Client: The target is a bacterial DUF6855 domain-containing protein: MIQKLYTPSKRKTFHFGFSLDDEFITITTEKGYEHQYLKRALEDLYLWLWEEKQGGWVFLGSTGEENTPQPETVEAWARAKENPIGGFYGITAGRKGRFSSYIPSILEFQGFAEIENKSQNIRMRALSA

The starting minibinder is: MTREELERKLAELQRRLDAIERRLRAARRRLGGRFPRFMKKLRRLRSILIFIEYQANGRYSPSNARMARRLGKLIDRFEEEVRRQ

Folding the sequences together gives this model.
């Protein structure tokens, strides 16, 4: 099933779906660009928000792969050596970044996270089911 | 892991969380101020189980098996923590 969602900023939409083998999330932007992320990102992010962030708020910090994300953000975690896969969850050459422009919205859509969009500094937290 | 094995594993995890809850509630008076802290951890673990069930949605996935194994280890640690009380 393909779903249409807003980015956390609410300024753009994207479509997402899961690959047939359930290993990847495919993102298609309004301009038609495709990003792919490891599907395990949903579970790894959800656990990280609970275990390492104790259900607290975490800034998203979305930026392209060519830019260094601010420390302590979801974007920084999503490419950190210390995360469960040891690097970028994004697997599309040249478009491995911007994890936090898409994946948080998917968790929110599923009911497992909340996104606060009250300023330029967008943040998220895990929700109890 | 097969779909049937995953379903059995999730049912096992559910039963363990239910048993932990019964144990915590039976010890509520003895635990005192620690009781809310343990119940919060239990709620977190139940939320992860619900997350796995949602992601599975009646389908087998290698991701679901990995998550169930991680949850199992988290429950192992929590059982030991509760036991030491």
């Amino acid at each position: 099933m393909i779903q249409k969602l807003y980015t956390p900023s609410k300024r753009k939409t994207f479509h997402f779906g899961f690959s047939l083998d359930d290993e990847f999330i495919t993102i298609t932007t309004e301009k038609g660009y495709e990003h792919q992320y490891l599907k395990r990102a949903l579970e790894d992010l959800y656990l990280w928000l609970w275990e390492e962030k104790q259900g607290g708020w975490v800034f998203l910090g979305s930026t392209g792969e060519e830019n260094t994300p601010q420390p302590e953000t979801v974007e920084a975690w999503a490419r950190a050596k210390e995360n469960p896969i040891g690097g970028f969850y994004g697997i599309t050459a040249g478009r491995k970044g911007r994890f936090s422009s898409y994946i948080p919205s998917i968790l929110e859509f599923q009911g497992f996270a909340e996104i606060e969009n009250k300023s330029q500094n967008i943040r998220m937290r895990a929700l109890s089911a | 892991m097969t779909r049937e094995e995953l379903e059995r594993k999730l049912a096992e995890l559910q039963r363990r969380l239910d048993a932990i809850e019964r144990r915590l509630r039976a010890a509520r008076r003895r635990l005192g101020g620690r009781f809310p802290r343990f119940m919060k951890k239990l709620r977190r673990l139940r939320s992860i189980l619900i997350f796995i069930e949602y992601q599975a949605n009646g389908r087998y996935s290698p991701s679901n098996a990995r998550m169930a194994r991680r949850l199992g280890k988290l429950i192992d640690r929590f059982e030991e923590e509760v036991r030491r009380q």

Consultant: All structures and binding changes here are predicted, not measured.

Client: Would you expect Q55W to help this binder engage the target?

Consultant: No, it should hinder engagement badly. Q55, on binder helix 2, hydrogen-bonds to target Q110. The mutant has no reliable pose, perhaps because tryptophan is too bulky here.

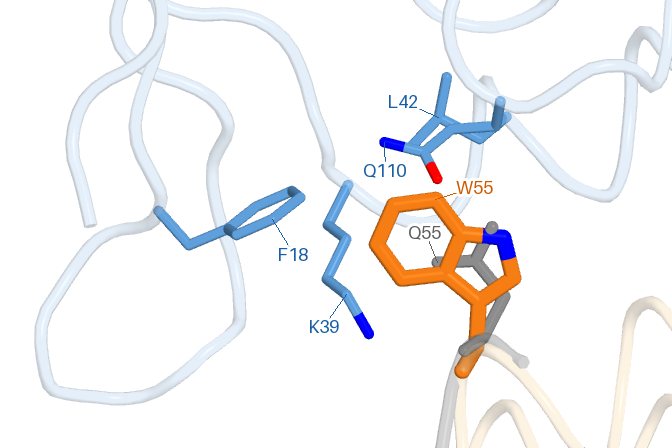
Q55W near target K39, L42 and Q110, with the old side chain gray, the new orange and target residues blue. Each close-up shows one of several predicted models, with close polar atoms joined by dashes; only those that persist from model to model count as bonds in the text.

Client: Any binding penalty from S47R?

Consultant: Yes, a large predicted penalty. This helix 2 serine sits against target S128 and hydrogen-bonds to the A129 backbone. Arginine probably cannot fit so close, and no dependable complex emerges.

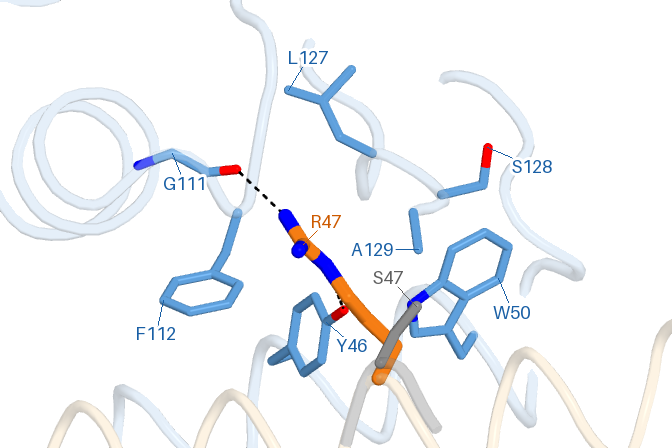
S47R near target W50, S128 and A129.

Client: Is binding preserved, improved or reduced following Y54F?

Consultant: Preserved, by prediction. Either ring on helix 2 lies against target Q110 and F112, so the hydroxyl seems dispensable. The working design keeps Y54.

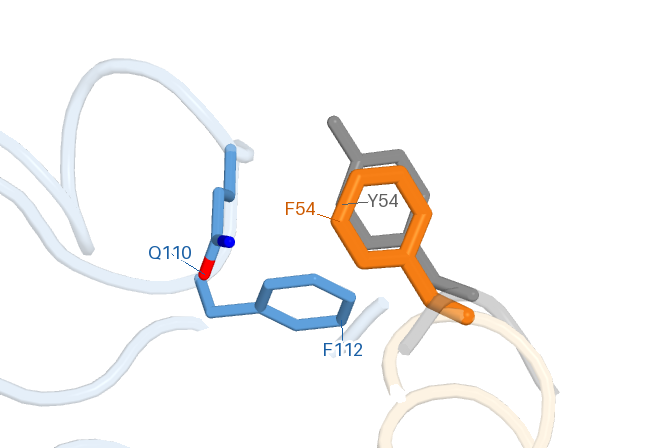
Y54F beside target Q110 and F112.

Client: If the working design acquires Y54M+L74Y, which way would binding move?

Consultant: Probably nowhere; the prediction stays flat. M54 keeps target F112 but loses Q110. Y74, on helix 3, adds a hydrogen bond to target E51, while binder R66 loses its salt bridge to E43. These may cancel, and neither swap stays.

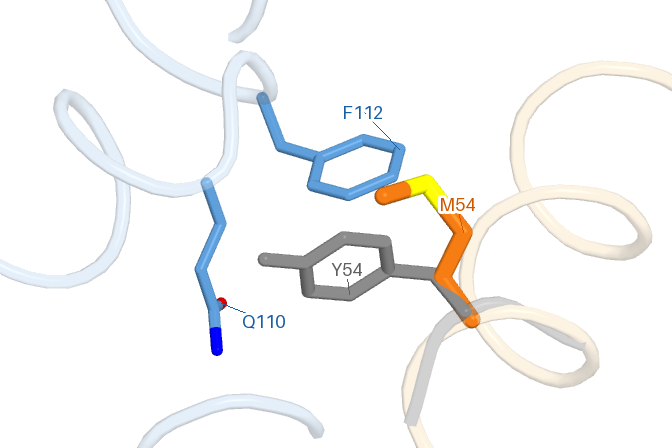
Y54M beside target Q110 and F112.

Client: Does F51Q+Y54T+M67K+R70Y favour binding or disfavour it?

Consultant: The prediction strongly disfavours it, with no trustworthy pose. F51, on helix 2, normally nestles among target L42, E43, Y46, L107 and F112, while M67 and R70 on helix 3 cover L47. Losing hydrophobic packing plausibly hurts, but no single swap can be blamed.

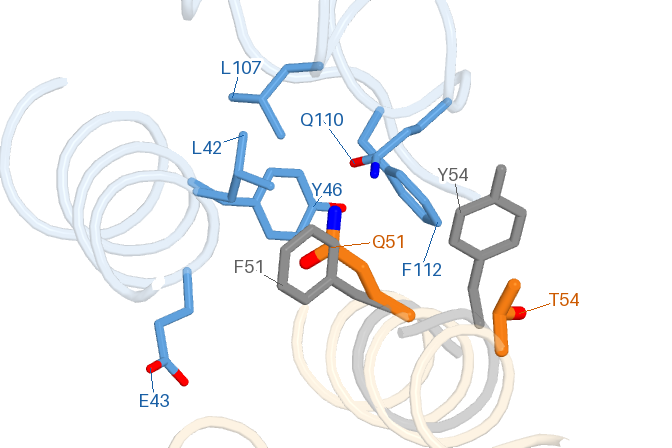
F51Q and Y54T overlaid on the earlier pose, near target Y46, Q110 and F112.

Client: Should L74I help engagement?

Consultant: Yes, it should help. Isoleucine touches target E51 as leucine did, and binder I48 now reaches target W50. The branched side chain may settle the helices differently. It joins the working design.

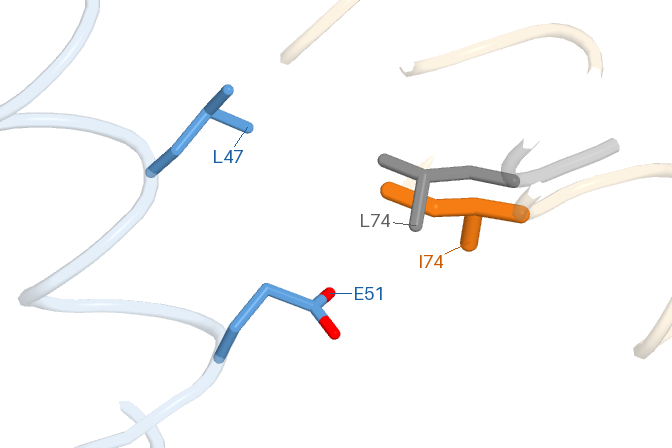
L74I near target L47 and E51.

Client: Any penalty from F51M+S63N+R66D+R70D?

Consultant: Yes, a predicted penalty. M51 misses target L42 and L107, and N63 trades a hydrogen bond to E43 for contact with R40. Neither aspartate holds the target, so the salt bridges to E43 and D44 vanish. New contacts from binder Q55 apparently cannot compensate.

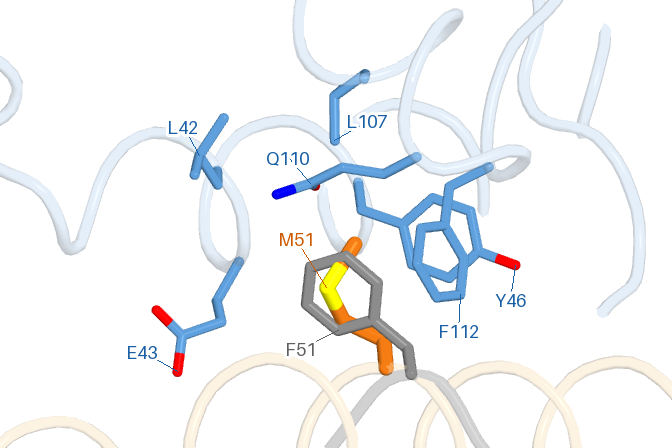
F51M among target L42, Y46, L107 and F112.

Client: How does binding fare following R66E?

Consultant: It is predicted to improve greatly. R66, on helix 3, formed a salt bridge with target E43 but crowded the likewise positive R40. Glutamate only grazes R40, so relief from repulsion is the likely gain. Aspartate could relieve it too, but came with other swaps that may have masked this. E66 is carried forward.

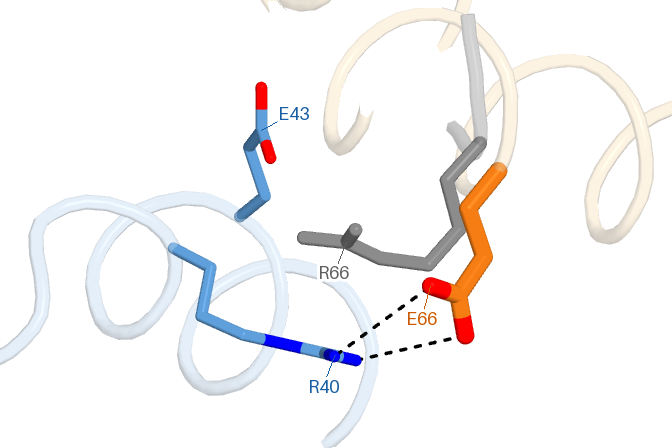
R66E near target R40 and E43.

Client: Suppose the working design acquires Q55M+K73R. Where does binding go?

Consultant: Upward, most likely. M55 exchanges the hydrogen bond to target Q110 for packing along K39, L42 and E43, which suits a flexible, nonpolar chain. Binder I50 also gains target F112. Position 73 on helix 3 makes no lasting contact either way, so M55 is the likelier contributor, though it is not isolated. Both stay.

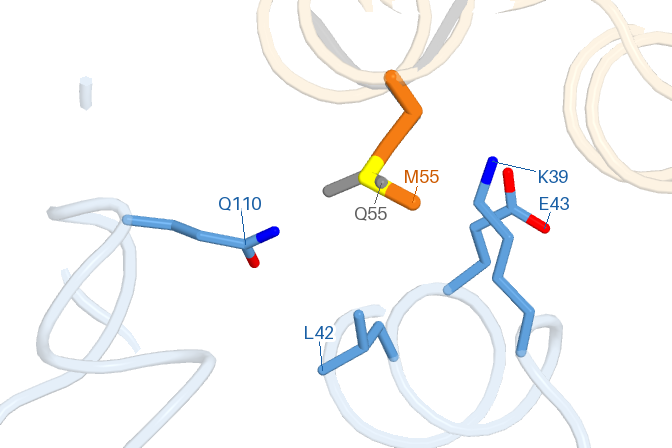
Q55M near target K39, L42, E43 and Q110.

Client: Does S47I+M67N favour binding?

Consultant: It heavily disfavours predicted binding, leaving no credible pose. Isoleucine adds bulk where serine meets target S128 and A129, and asparagine replaces the methionine covering E43 and L47. Either could be responsible.

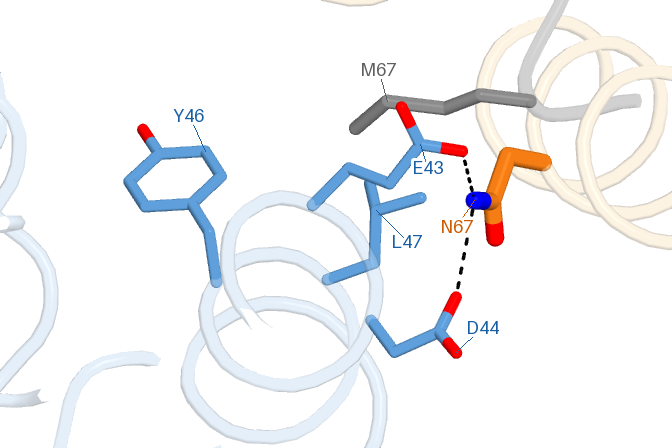
M67N near target E43, D44 and L47.

Client: Would you expect K41R to help?

Consultant: No, predicted engagement seems unaffected. Neither side chain at this helix 2 position steadily touches the target, and the swap is set aside.

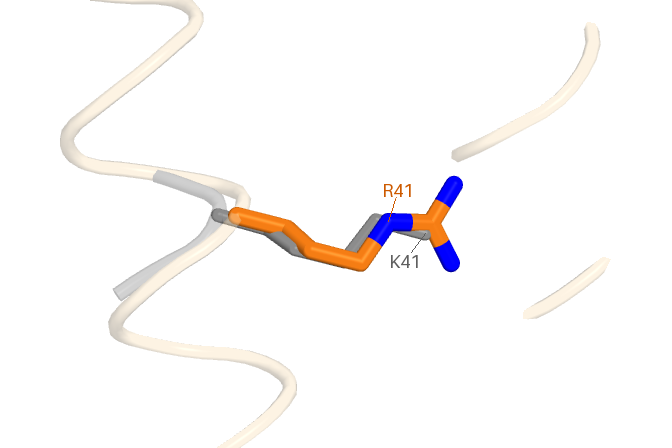
K41R, with no target residue close enough to draw.

Client: Is there a binding cost to R59Q+M67D?

Consultant: Yes, a cost is predicted. In the binder's loop, Q59 keeps contact with target D22 and trades a hydrogen bond to the L20 backbone for one to K39. D67 abandons target L47 and puts negative charge beside E43 and D44, which probably repel it.

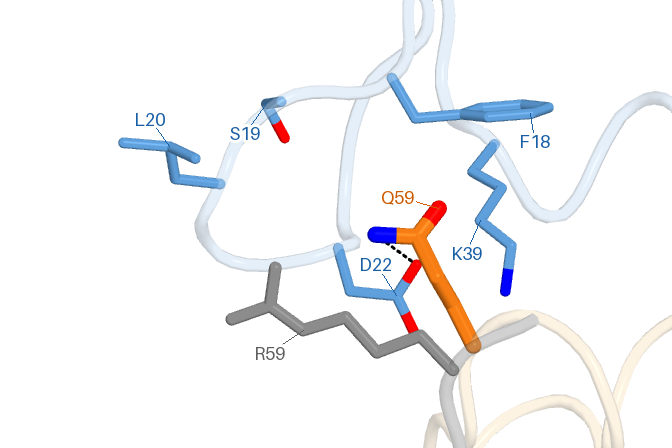
R59Q near target L20, D22 and K39.

Client: Is binding preserved, improved or reduced following L13Q+K41R+F51Y+N64V?

Consultant: Improved, in the prediction. Y51 keeps phenylalanine's contacts and adds a hydrogen bond to target Q110. V64, on helix 3, gives up a hydrogen bond to E43, while Q13 on helix 1 and R41 stay off the interface. Elsewhere, binder R59 gains target F18, and E66 loses a salt bridge it had formed with R40. Y51 is a plausible but unproven cause, and all four swaps are kept.

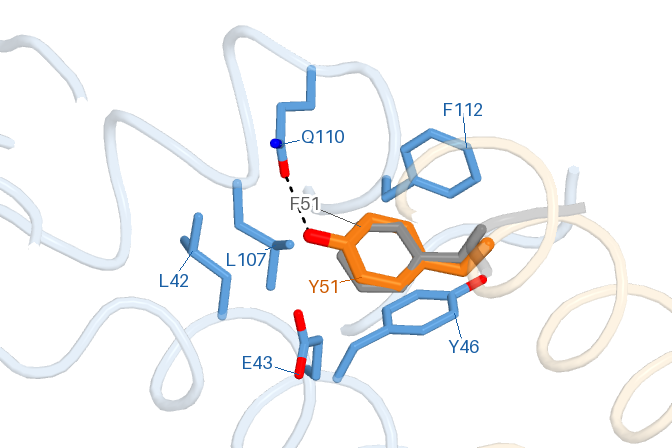
F51Y among target Y46, L107, Q110 and F112.

Client: With I48F+R59L+S63Y+V64R, which direction would binding move?

Consultant: Sharply downward, most likely, with no convincing pose. The mutant enlarges helix 2's I48, which fits against target L47 and W50, and removes the side chains bonding to D22 and E43 from positions 59 and 63. Crowding and lost polar partners could both matter.

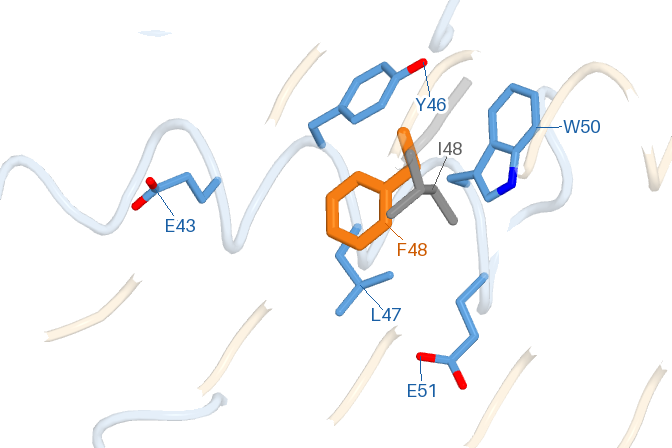
I48F near target L47 and W50.

Client: Does Y54T alone favour or disfavour binding?

Consultant: It strongly disfavours modelled binding. Threonine touches target F112 but not Q110, while binder I50 loses F112 and Y51 loses Q110. Since phenylalanine and methionine were tolerated earlier, this position seems to need a large side chain that supports its neighbours.

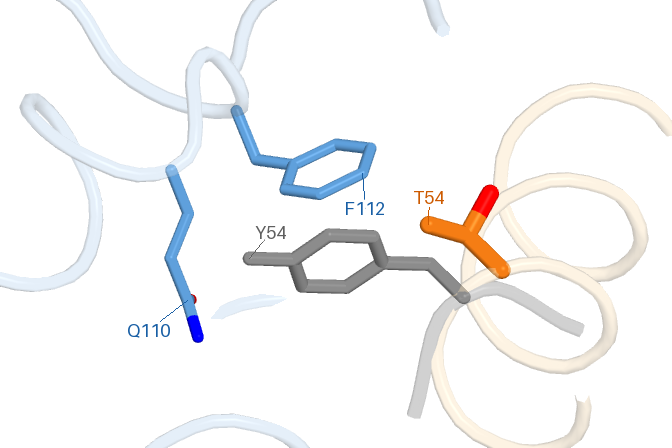
Y54T beside target Q110 and F112.

Client: Might R59Y help engagement?

Consultant: No, it should hinder it. Tyrosine preserves contact with target F18 and the backbone hydrogen bond to K39, but cannot form arginine's salt bridge with D22. The charge appears to matter.

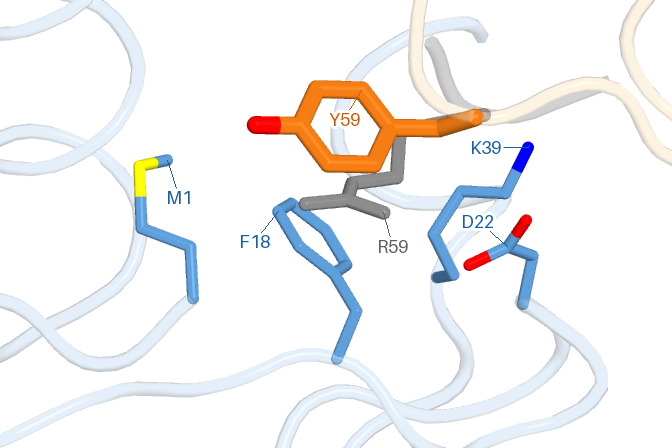
R59Y near target F18, D22 and K39.

Client: Any penalty from I50K+M55Q?

Consultant: Yes, a heavy one is expected. K50, on helix 2, keeps target A129 but loses F112, and Q55 replaces packing on K39 and E43 with a hydrogen bond to K39. Binder Y51 also loses Q110. Both positions turn polar, so their effects cannot be separated.

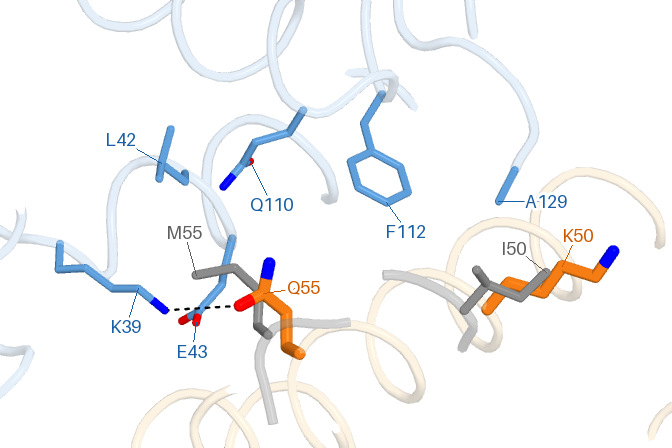
M55Q and I50K near target K39, E43, F112 and A129.

Client: Which design is best overall?

Consultant: The one carrying L13Q+K41R+F51Y+Q55M+N64V+R66E+K73R+L74I, with a confidently modelled interface and far better predicted binding than the start: MTREELERKLAEQQRRLDAIERRLRAARRRLGGRFPRFMKRLRRLRSILIYIEYMANGRYSPSVAEMARRLGRIIDRFEEEVRRQ

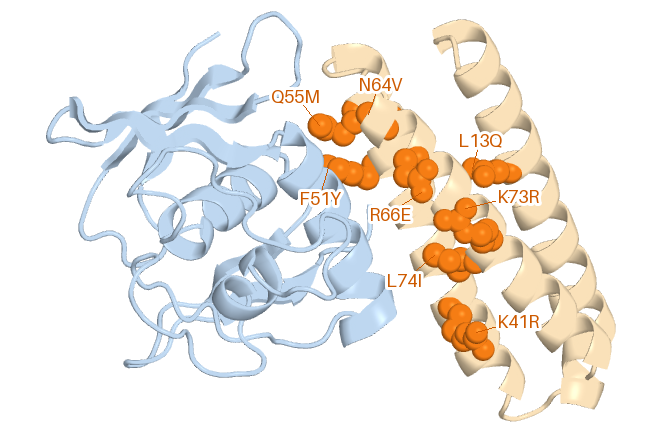
The final complex, with the target pale blue, the binder pale orange and changed side chains as orange spheres.

Client: What does this target want from a binder?

Consultant: The predictions favour a largely hydrophobic face on helix 2. That means an aromatic at 51 among target L42, Y46, L107 and F112, ideally tyrosine reaching Q110, and a large side chain at 54. I48, I50 and M55 pack around them, and a small serine at 47 meets target S128 and A129.

At the edges, they favour arginine at 59 for target D22, glutamate rather than arginine at 66 near R40, and isoleucine at 74. S63, M67 and R70 hold target E43, D44 and L47, though none was changed alone.

They argue against bulk at 47, tryptophan at 55 and shrinking 54. Less certainly, since these swaps came in groups, avoid charge at 50 and acidic residues at 67 or 70, which face the target's own acidic patch.